# Nanobody variants against an Acinetobacter AlpA family transcriptional regulator

Target, an AlpA family transcriptional regulator from Acinetobacter (possibly a single domain): MRKLRLTKKEVCYMLSIKADKLRKLIIEDETFPRPIKDGQNRQSPVYFDLNAIEAWWQSRLENSLNNYV

Starting nanobody, numbered sequentially along the chain: DVQLVESGGGLVQAGGSLRLSCAASGFTVSEAIMYWGRQAPGKGREWVSFIFAGEGFTAYASSVKGRFTISRDNAKNTLYLQMNNLKPEDTALYYCAKGDDFDSSGFHASWGQGTQVTVSS

Predicted starting complex, target first:
């Protein structure tokens, strides 16, 4: 069984980006997977679904194939 | 400077296997998203497989899932593609790529020269 949820730090490492870039993706890119709160408080931790992150990246790659030349 | 050198291509009969290698320099493979792509004659480029940075989660195009396996050897700084049960439609120039920064408008990569794989029926 592989890991199904990721912290913000794990997403950053997985995508090779810094925290500020992840914040911008969440706010500005409507296609980026929505973080899921683990609780109802404003300070509750958030996580991301691994399969959603993978599908998102795959979709971007397919849309950007003409940039490989 | 980033350099990617592919090897391991060749002529193989349908049903056969090949293992492609991509020797990387100028960066650490485990710290980047790495890809295998291919381009058949007269066709557009398609992605084949990629491996994320860090723990190395992998993904595959539906046409190769179950037959191809992407992996990396961090000690050798090398990316691999194990190709099993090859079919004539797998014939293509295979290239590896290193993901660069991306933005909302697209994806950018550095890529190698490629290695030819030809699968005869």
């Amino acid at each position: 069984m592989r890991k199904l949820r990721l912290t913000k730090k794990e997403v950053c490492y997985m995508l090779s980006i810094k925290a500020d870039k992840l914040r911008k993706l969440i706010i500005e890119d409507e296609t980026f997977p929505r973080p899921i709160k683990d609780g109802q408080n404003r300070q509750s931790p958030v996580y991301f679904d691994l399969n959603a992150i993978e599908a998102w990246w795959q979709s971007r790659l397919e849309n950007s194939l003409n940039n490989y030349v | 400077d980033v350099q990617l050198v592919e090897s391991g291509g060749g002529l193989v009969q349908a049903g056969g296997s090949l293992r492609l290698s991509c020797a990387a320099s100028g960066f650490t493979v485990s710290e980047a998203i790495m890809y295998w792509g291919r381009q058949a004659p007269g066709k557009g480029r398609e992605w084949v497989s990629f491996i994320f940075a860090g723990e190395g989660f992998t993904a595959y195009a539906s046409s190769v899932k179950g037959r191809f396996t992407i992996s990396r050897d961090n000690a050798k700084n090398t990316l691999y593609l194990q190709m099993n049960n090859l079919k004539p439609e797998d014939t293509a120039l295979y290239y590896c790529a290193k993901g660069d920064d991306f933005d909302s408008s697209g994806f950018h990569a550095s890529w190698g020269q490629g290695t030819q794989v030809t699968v005869s029926s």

All structures and binding outcomes described here come from computation and have not been measured.

Variant 1. Y35L/F52L leaves predicted binding about level with the starting design, which remains the current lead. In CDR1, Tyr35 hydrogen-bonds to target Trp57 and lies against it and Leu61, whereas Leu35 only grazes Leu61. In CDR2, Leu52 keeps the contacts of Phe52 with target Met14 and Trp57 but loses Leu15 and Glu54. Shifts elsewhere, including a new salt bridge from binder Asp101 to target Lys21, may offset these losses.

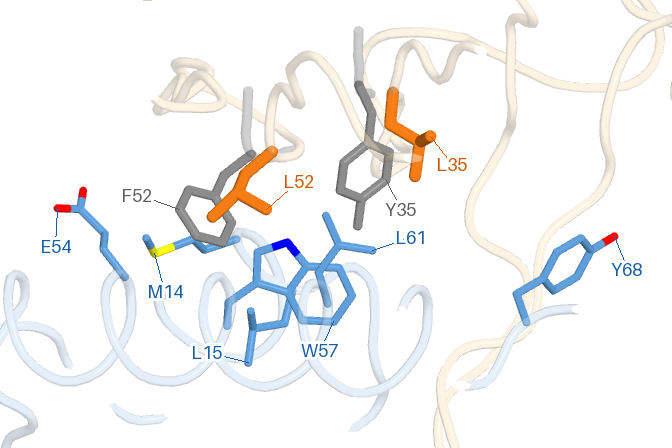
Y35L/F52L near target Met14, Leu15, Glu54, Trp57 and Leu61, with old side chains in gray, new ones in orange and target residues in blue. Only one of the repeated predictions is pictured each time, with dashes for its possible hydrogen bonds; the discussion ignores those that don't recur across predictions.

Variant 2. E31Q/A53F is a large predicted loss. In the current lead both positions bind through backbone hydrogen bonds, Glu31 of CDR1 to target Ser16 and Ala53 of CDR2 to the main chain of target Met14. The variant cannot be placed reliably on the target. A phenyl ring may be too bulky where the backbones meet, though the effects of the two substitutions are not separated.

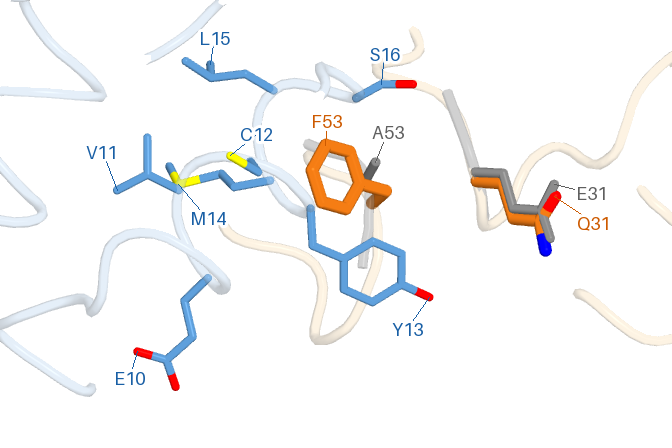
E31Q/A53F laid onto the earlier design's pose, near target Tyr13, Met14, Leu15 and Ser16.

Variant 3. With E31R, predicted affinity is essentially unchanged, and the substitution is not carried forward. Arg31 makes the same backbone hydrogen bond to target Ser16 as Glu31. Since reversing the charge has so little effect, this side chain probably contributes little to the interface.

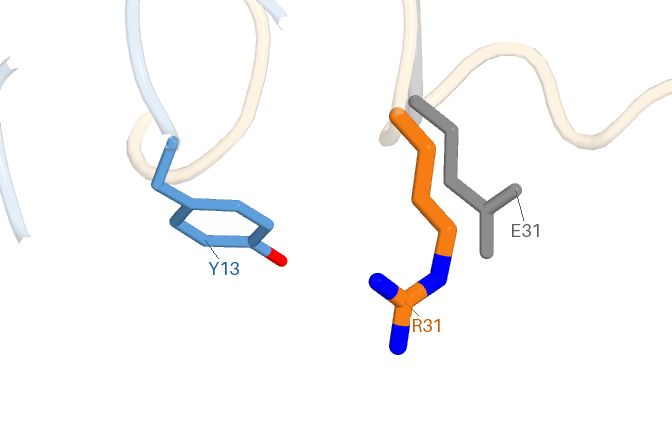
E31R shown with target Tyr13.

Variant 4. E31P/Y35E is much less likely to bind, by the model, and yields no dependable complex. Proline restricts the backbone and lacks an amide hydrogen, which could disturb the bond to target Ser16. Glu35 would put a negative charge where tyrosine meets the nonpolar surfaces of target Trp57 and Leu61. Either change, or both, could be responsible.

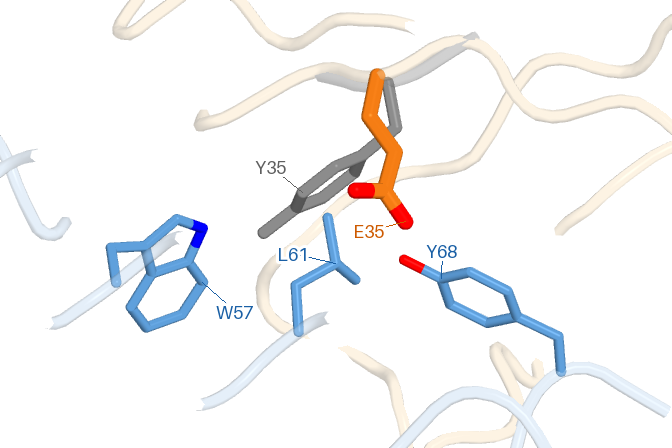
Y35E laid onto the earlier design's pose, with target Trp57, Leu61 and Tyr68.

Variant 5. I33L is expected to hurt binding. Ile33 in CDR1 sits against target Leu15 and Trp57, and with leucine the binder's placement becomes uncertain. The two residues are equal in size and similarly hydrophobic, so the likely issue is shape: isoleucine branches next to the backbone, while leucine branches one carbon further out.

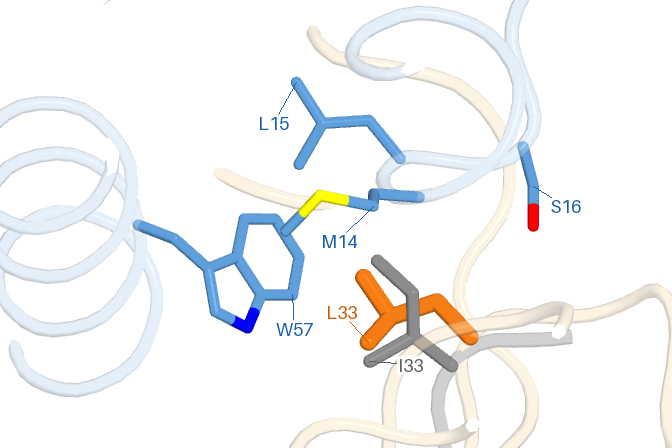
I33L beside target Met14, Leu15, Ser16 and Trp57.

Variant 6. Predicted affinity falls with A53Y. The main chain of Ala53 pairs with that of target Met14, while the tyrosine variant has no well-defined binding mode. Here an aromatic residue at position 53 is unfavorable on its own, which supports the idea that a large side chain obstructs the close approach of the backbones.

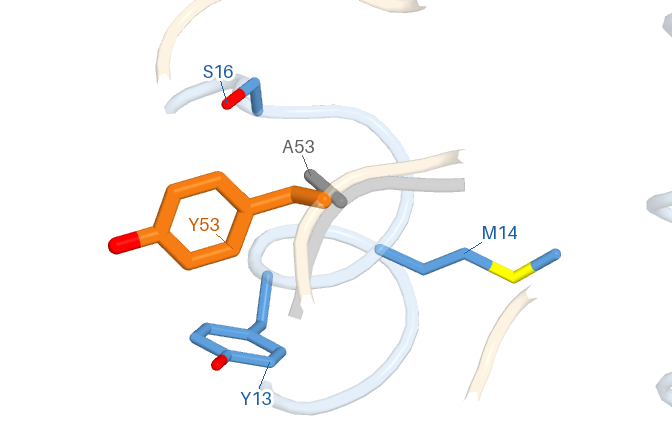
A53Y beside target Tyr13, Met14 and Ser16.

Variant 7. F107I brings a predicted gain and becomes the current lead. In CDR3, Phe107 rests against target Trp57, Leu61 and Ser64. Ile107 rests against Trp57, Arg60 and Leu61 and keeps the backbone hydrogen bond to Ser64, so a compact branched side chain may fit this helix face better. Binder Asp101 also gains a salt bridge to target Lys21, and binder Trp111 reaches target Leu65, although both contacts appear in variant 1 without a net benefit.

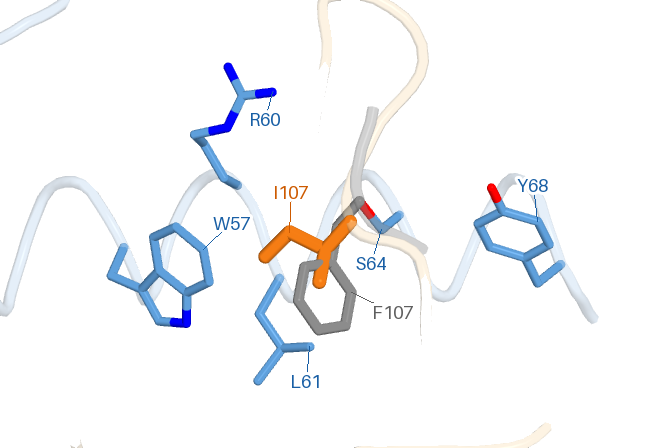
F107I among target Trp57, Arg60, Leu61 and Ser64.

Variant 8. F52S sharply lowers predicted affinity relative to the new lead. Phe52 spans target Met14, Leu15, Glu54 and Trp57, bridging two helical segments, and with serine no convincing complex emerges. Leucine is tolerated here in variant 1, alongside Y35L, so the position seems to need hydrophobic bulk more than an aromatic ring as such.

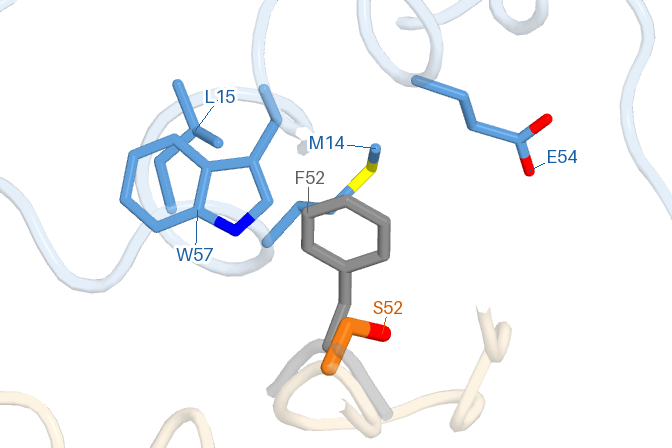
F52S facing target Met14, Leu15, Glu54 and Trp57.

Variant 9. A53K/S105G is expected to hurt badly. Ala53 supplies the backbone bond to target Met14, whereas Ser105 in CDR3 has no consistent contact, and the variant's own contacts cannot be read reliably. Crowding by a long lysine would agree with the earlier results at position 53, but glycine could also loosen CDR3.

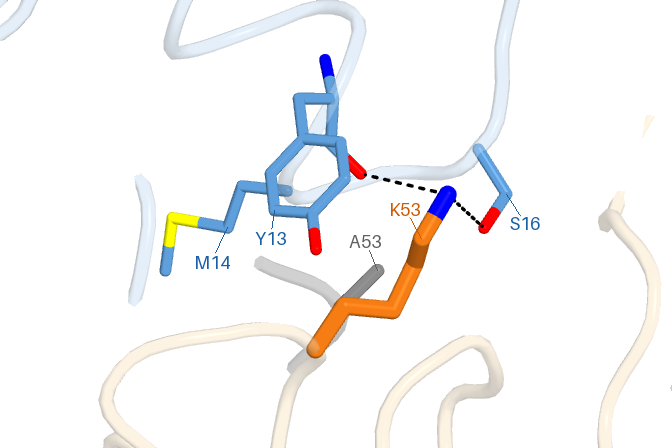
A53K near target Tyr13, Met14 and Ser16.

Variant 10. For I33R/Y35V the predicted loss is large, and the binder's position is left unresolved. Arginine would bring a long, charged side chain to the nonpolar patch that Ile33 covers on target Leu15 and Trp57. Valine cannot reproduce the side-chain hydrogen bond from Tyr35 to target Trp57 and may fall short of Leu61. The share of each is unknown.

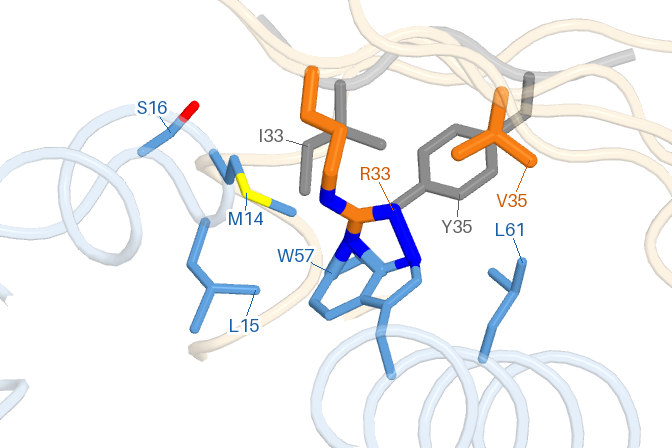
I33R/Y35V with target Met14, Leu15, Trp57 and Leu61.

Variant 11. By the model, A53D/A59V is far less likely to bind, and no trustworthy arrangement is found. Aspartate would place a charge beside the backbone pairing with target Met14, where shedding water could be costly. Ala59, also in CDR2, only brushes target Gln58, though the added bulk of valine may play a part.

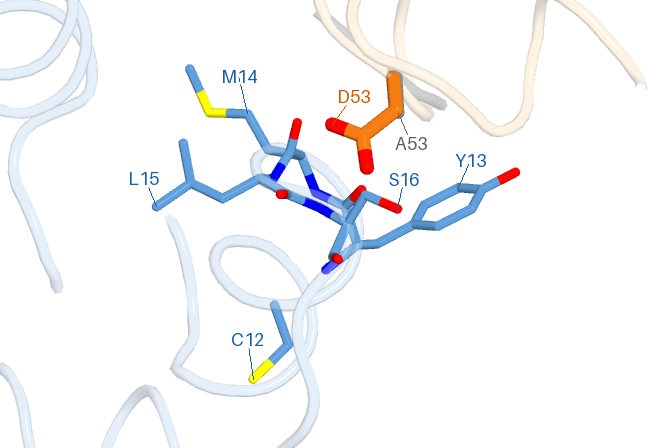
A53D laid onto the earlier design's pose, near target Tyr13, Met14, Leu15 and Ser16.

Variant 12. Predicted affinity falls steeply with T58K/G106L. In the current lead, Thr58 of CDR2 makes no lasting contact, and Gly106 of CDR3 just skims target Arg60 and Ser64. The variant has no reliable pose, so contacts do not explain the result. One possibility is that leucine lacks room beside the helix or disfavors a loop shape that glycine allows.

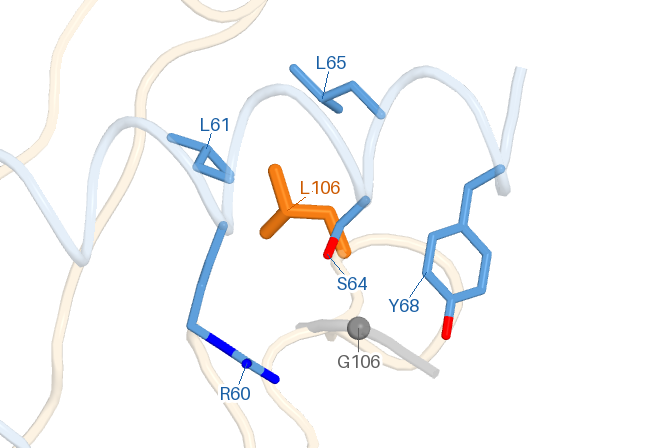
G106L laid onto the earlier design's pose, beside target Arg60, Leu61, Ser64 and Leu65.

Variant 13. G54L gives a predicted loss. Gly54 in CDR2 hardly reaches target Tyr13, whereas Leu54 settles against it, but the neighboring backbone bond from binder Ala53 to target Met14 disappears. The added hydrophobic contact appears to be worth less than the loop geometry that supports this bond.

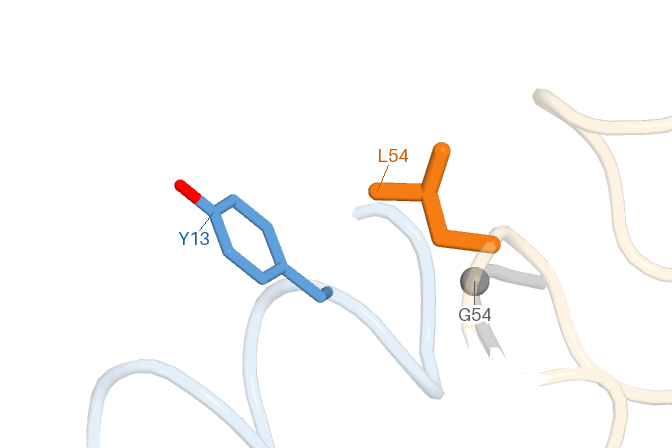
G54L next to target Tyr13.

Variant 14. D101S/S104F, both in CDR3, is expected to hurt considerably. Ser101 trades the salt bridge to target Lys21 for glancing contacts. Where Ser104 only grazes target Arg60, Phe104 lies against Trp57 and Arg60 and makes a backbone hydrogen bond to Ser64. Meanwhile, binder Phe102 and Asp103 lose their backbone bonds to target Lys21 and Arg60, respectively, and binder Ile107 leaves target Trp57. This wider rearrangement probably outweighs the new contacts, but it cannot be assigned to either substitution.

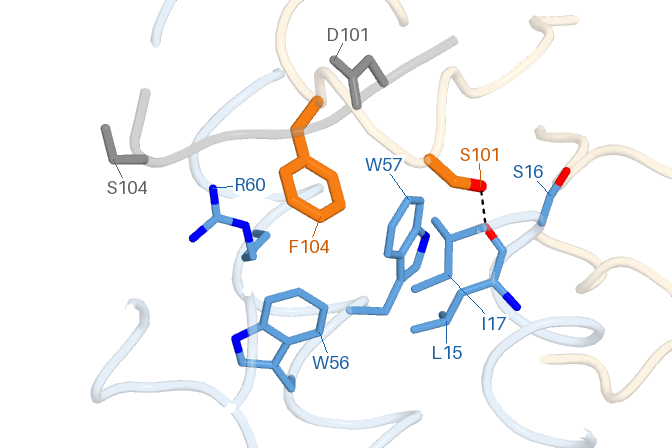
D101S/S104F with the old binder laid onto the new pose, near target Leu15, Ile17, Trp56, Trp57 and Arg60.

Variant 15. Predicted affinity rises with D103Y, which joins F107I in the current lead. Tyr103 in CDR3 keeps the backbone hydrogen bond to target Arg60 and adds no new contact. Elsewhere, binder Tyr35 loses its hydrogen bond to target Trp57, binder Phe50 leaves target Leu61, and the salt bridge from binder Asp101 to target Lys21 breaks. The contacts therefore do not account for the gain.

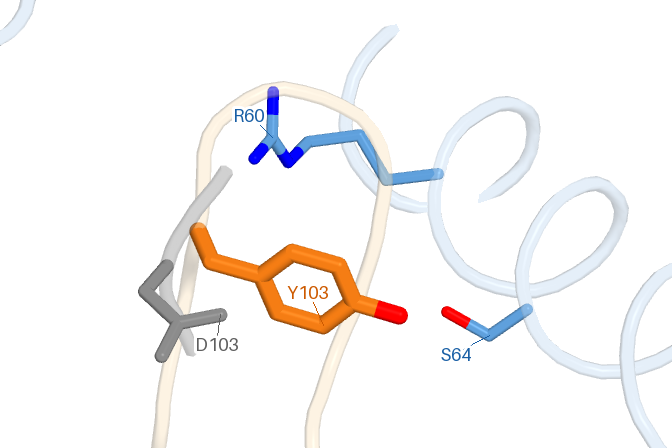
D103Y beside target Arg60 and Ser64.

Variant 16. Y103G makes no appreciable difference to predicted binding, so the current lead keeps Tyr103. Glycine preserves the backbone bond to target Arg60, while binder Phe50 and Ala59 pick up target Glu54 and binder Phe102 gains a backbone bond to target Lys21. The ring seems dispensable, which suggests that the preceding gain comes mainly from removing aspartate.

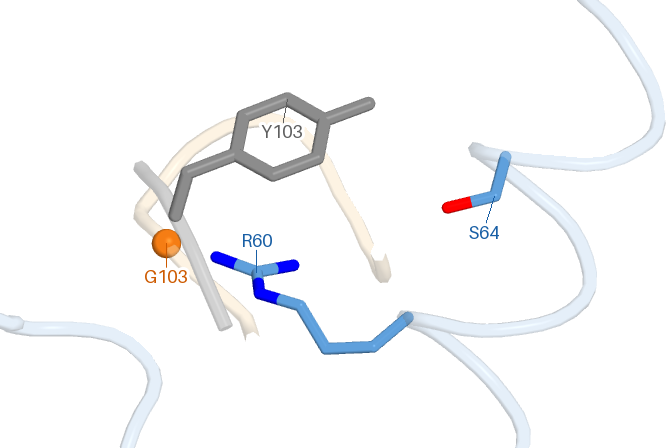
Y103G beside target Arg60 and Ser64.

Variant 17. F57Y/G99V is expected to help, and both substitutions are carried forward. In CDR2, binder Tyr57 covers target Met14 and Leu50 just as Phe57 does. In CDR3, Val99 sits against target Trp57, which Gly99 scarcely reaches. Target Lys21 gains a salt bridge from binder Asp101 and a backbone bond from binder Phe102, and binder Ile107 now rests on target Ser64. Filling space beside the tryptophan is a plausible cause, but neither substitution is tested alone.

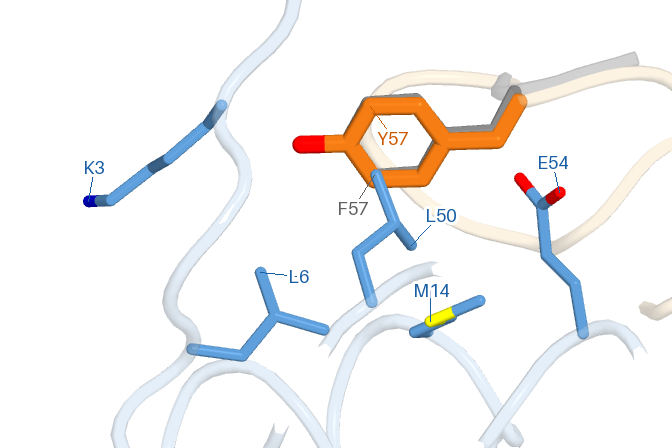
F57Y with target Leu6, Met14, Leu50 and Glu54.

The best design overall carries F57Y/G99V/D103Y/F107I. By the model it is far more likely to bind than the starting design, and its interface is predicted with confidence.

Final sequence: DVQLVESGGGLVQAGGSLRLSCAASGFTVSEAIMYWGRQAPGKGREWVSFIFAGEGYTAYASSVKGRFTISRDNAKNTLYLQMNNLKPEDTALYYCAKVDDFYSSGIHASWGQGTQVTVSS

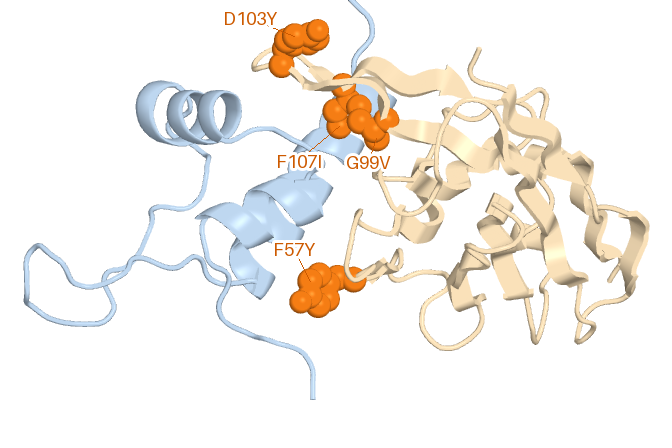
The whole final complex, with the target in pale blue, the binder in pale orange and the side chains that differ from the start as orange spheres.

The predictions favor a binder that surrounds target Trp57 and the nearby Met14, Leu15 and Leu61 with well-fitted hydrophobic side chains. On the binder, that means isoleucine over leucine at 33, a bulky nonpolar residue at 52 and isoleucine over phenylalanine at 107, with Val99 favored in combination with Tyr57. Binder Trp47, Phe50 and Phe102 also carry much of the modelled interface, although no variant tests them.

Backbone hydrogen bonds to target Met14, Ser16, Lys21 and Arg60 complete the site. The pairing with Met14 appears to need small residues, Ala53 and Gly54, in CDR2. Other backbone contacts allow more freedom: binder position 31 accepts glutamate or arginine, and 103 does about equally well with tyrosine or glycine, with aspartate less favored.

The predictions argue against bulk at binder positions 53 and 54 and a small polar residue at 52. Charges at 33, 35 or 53 and large side chains at 104 or 106 also look unfavorable, though that evidence comes only from paired substitutions. An added contact is not expected to help if it displaces the backbone bonds around it.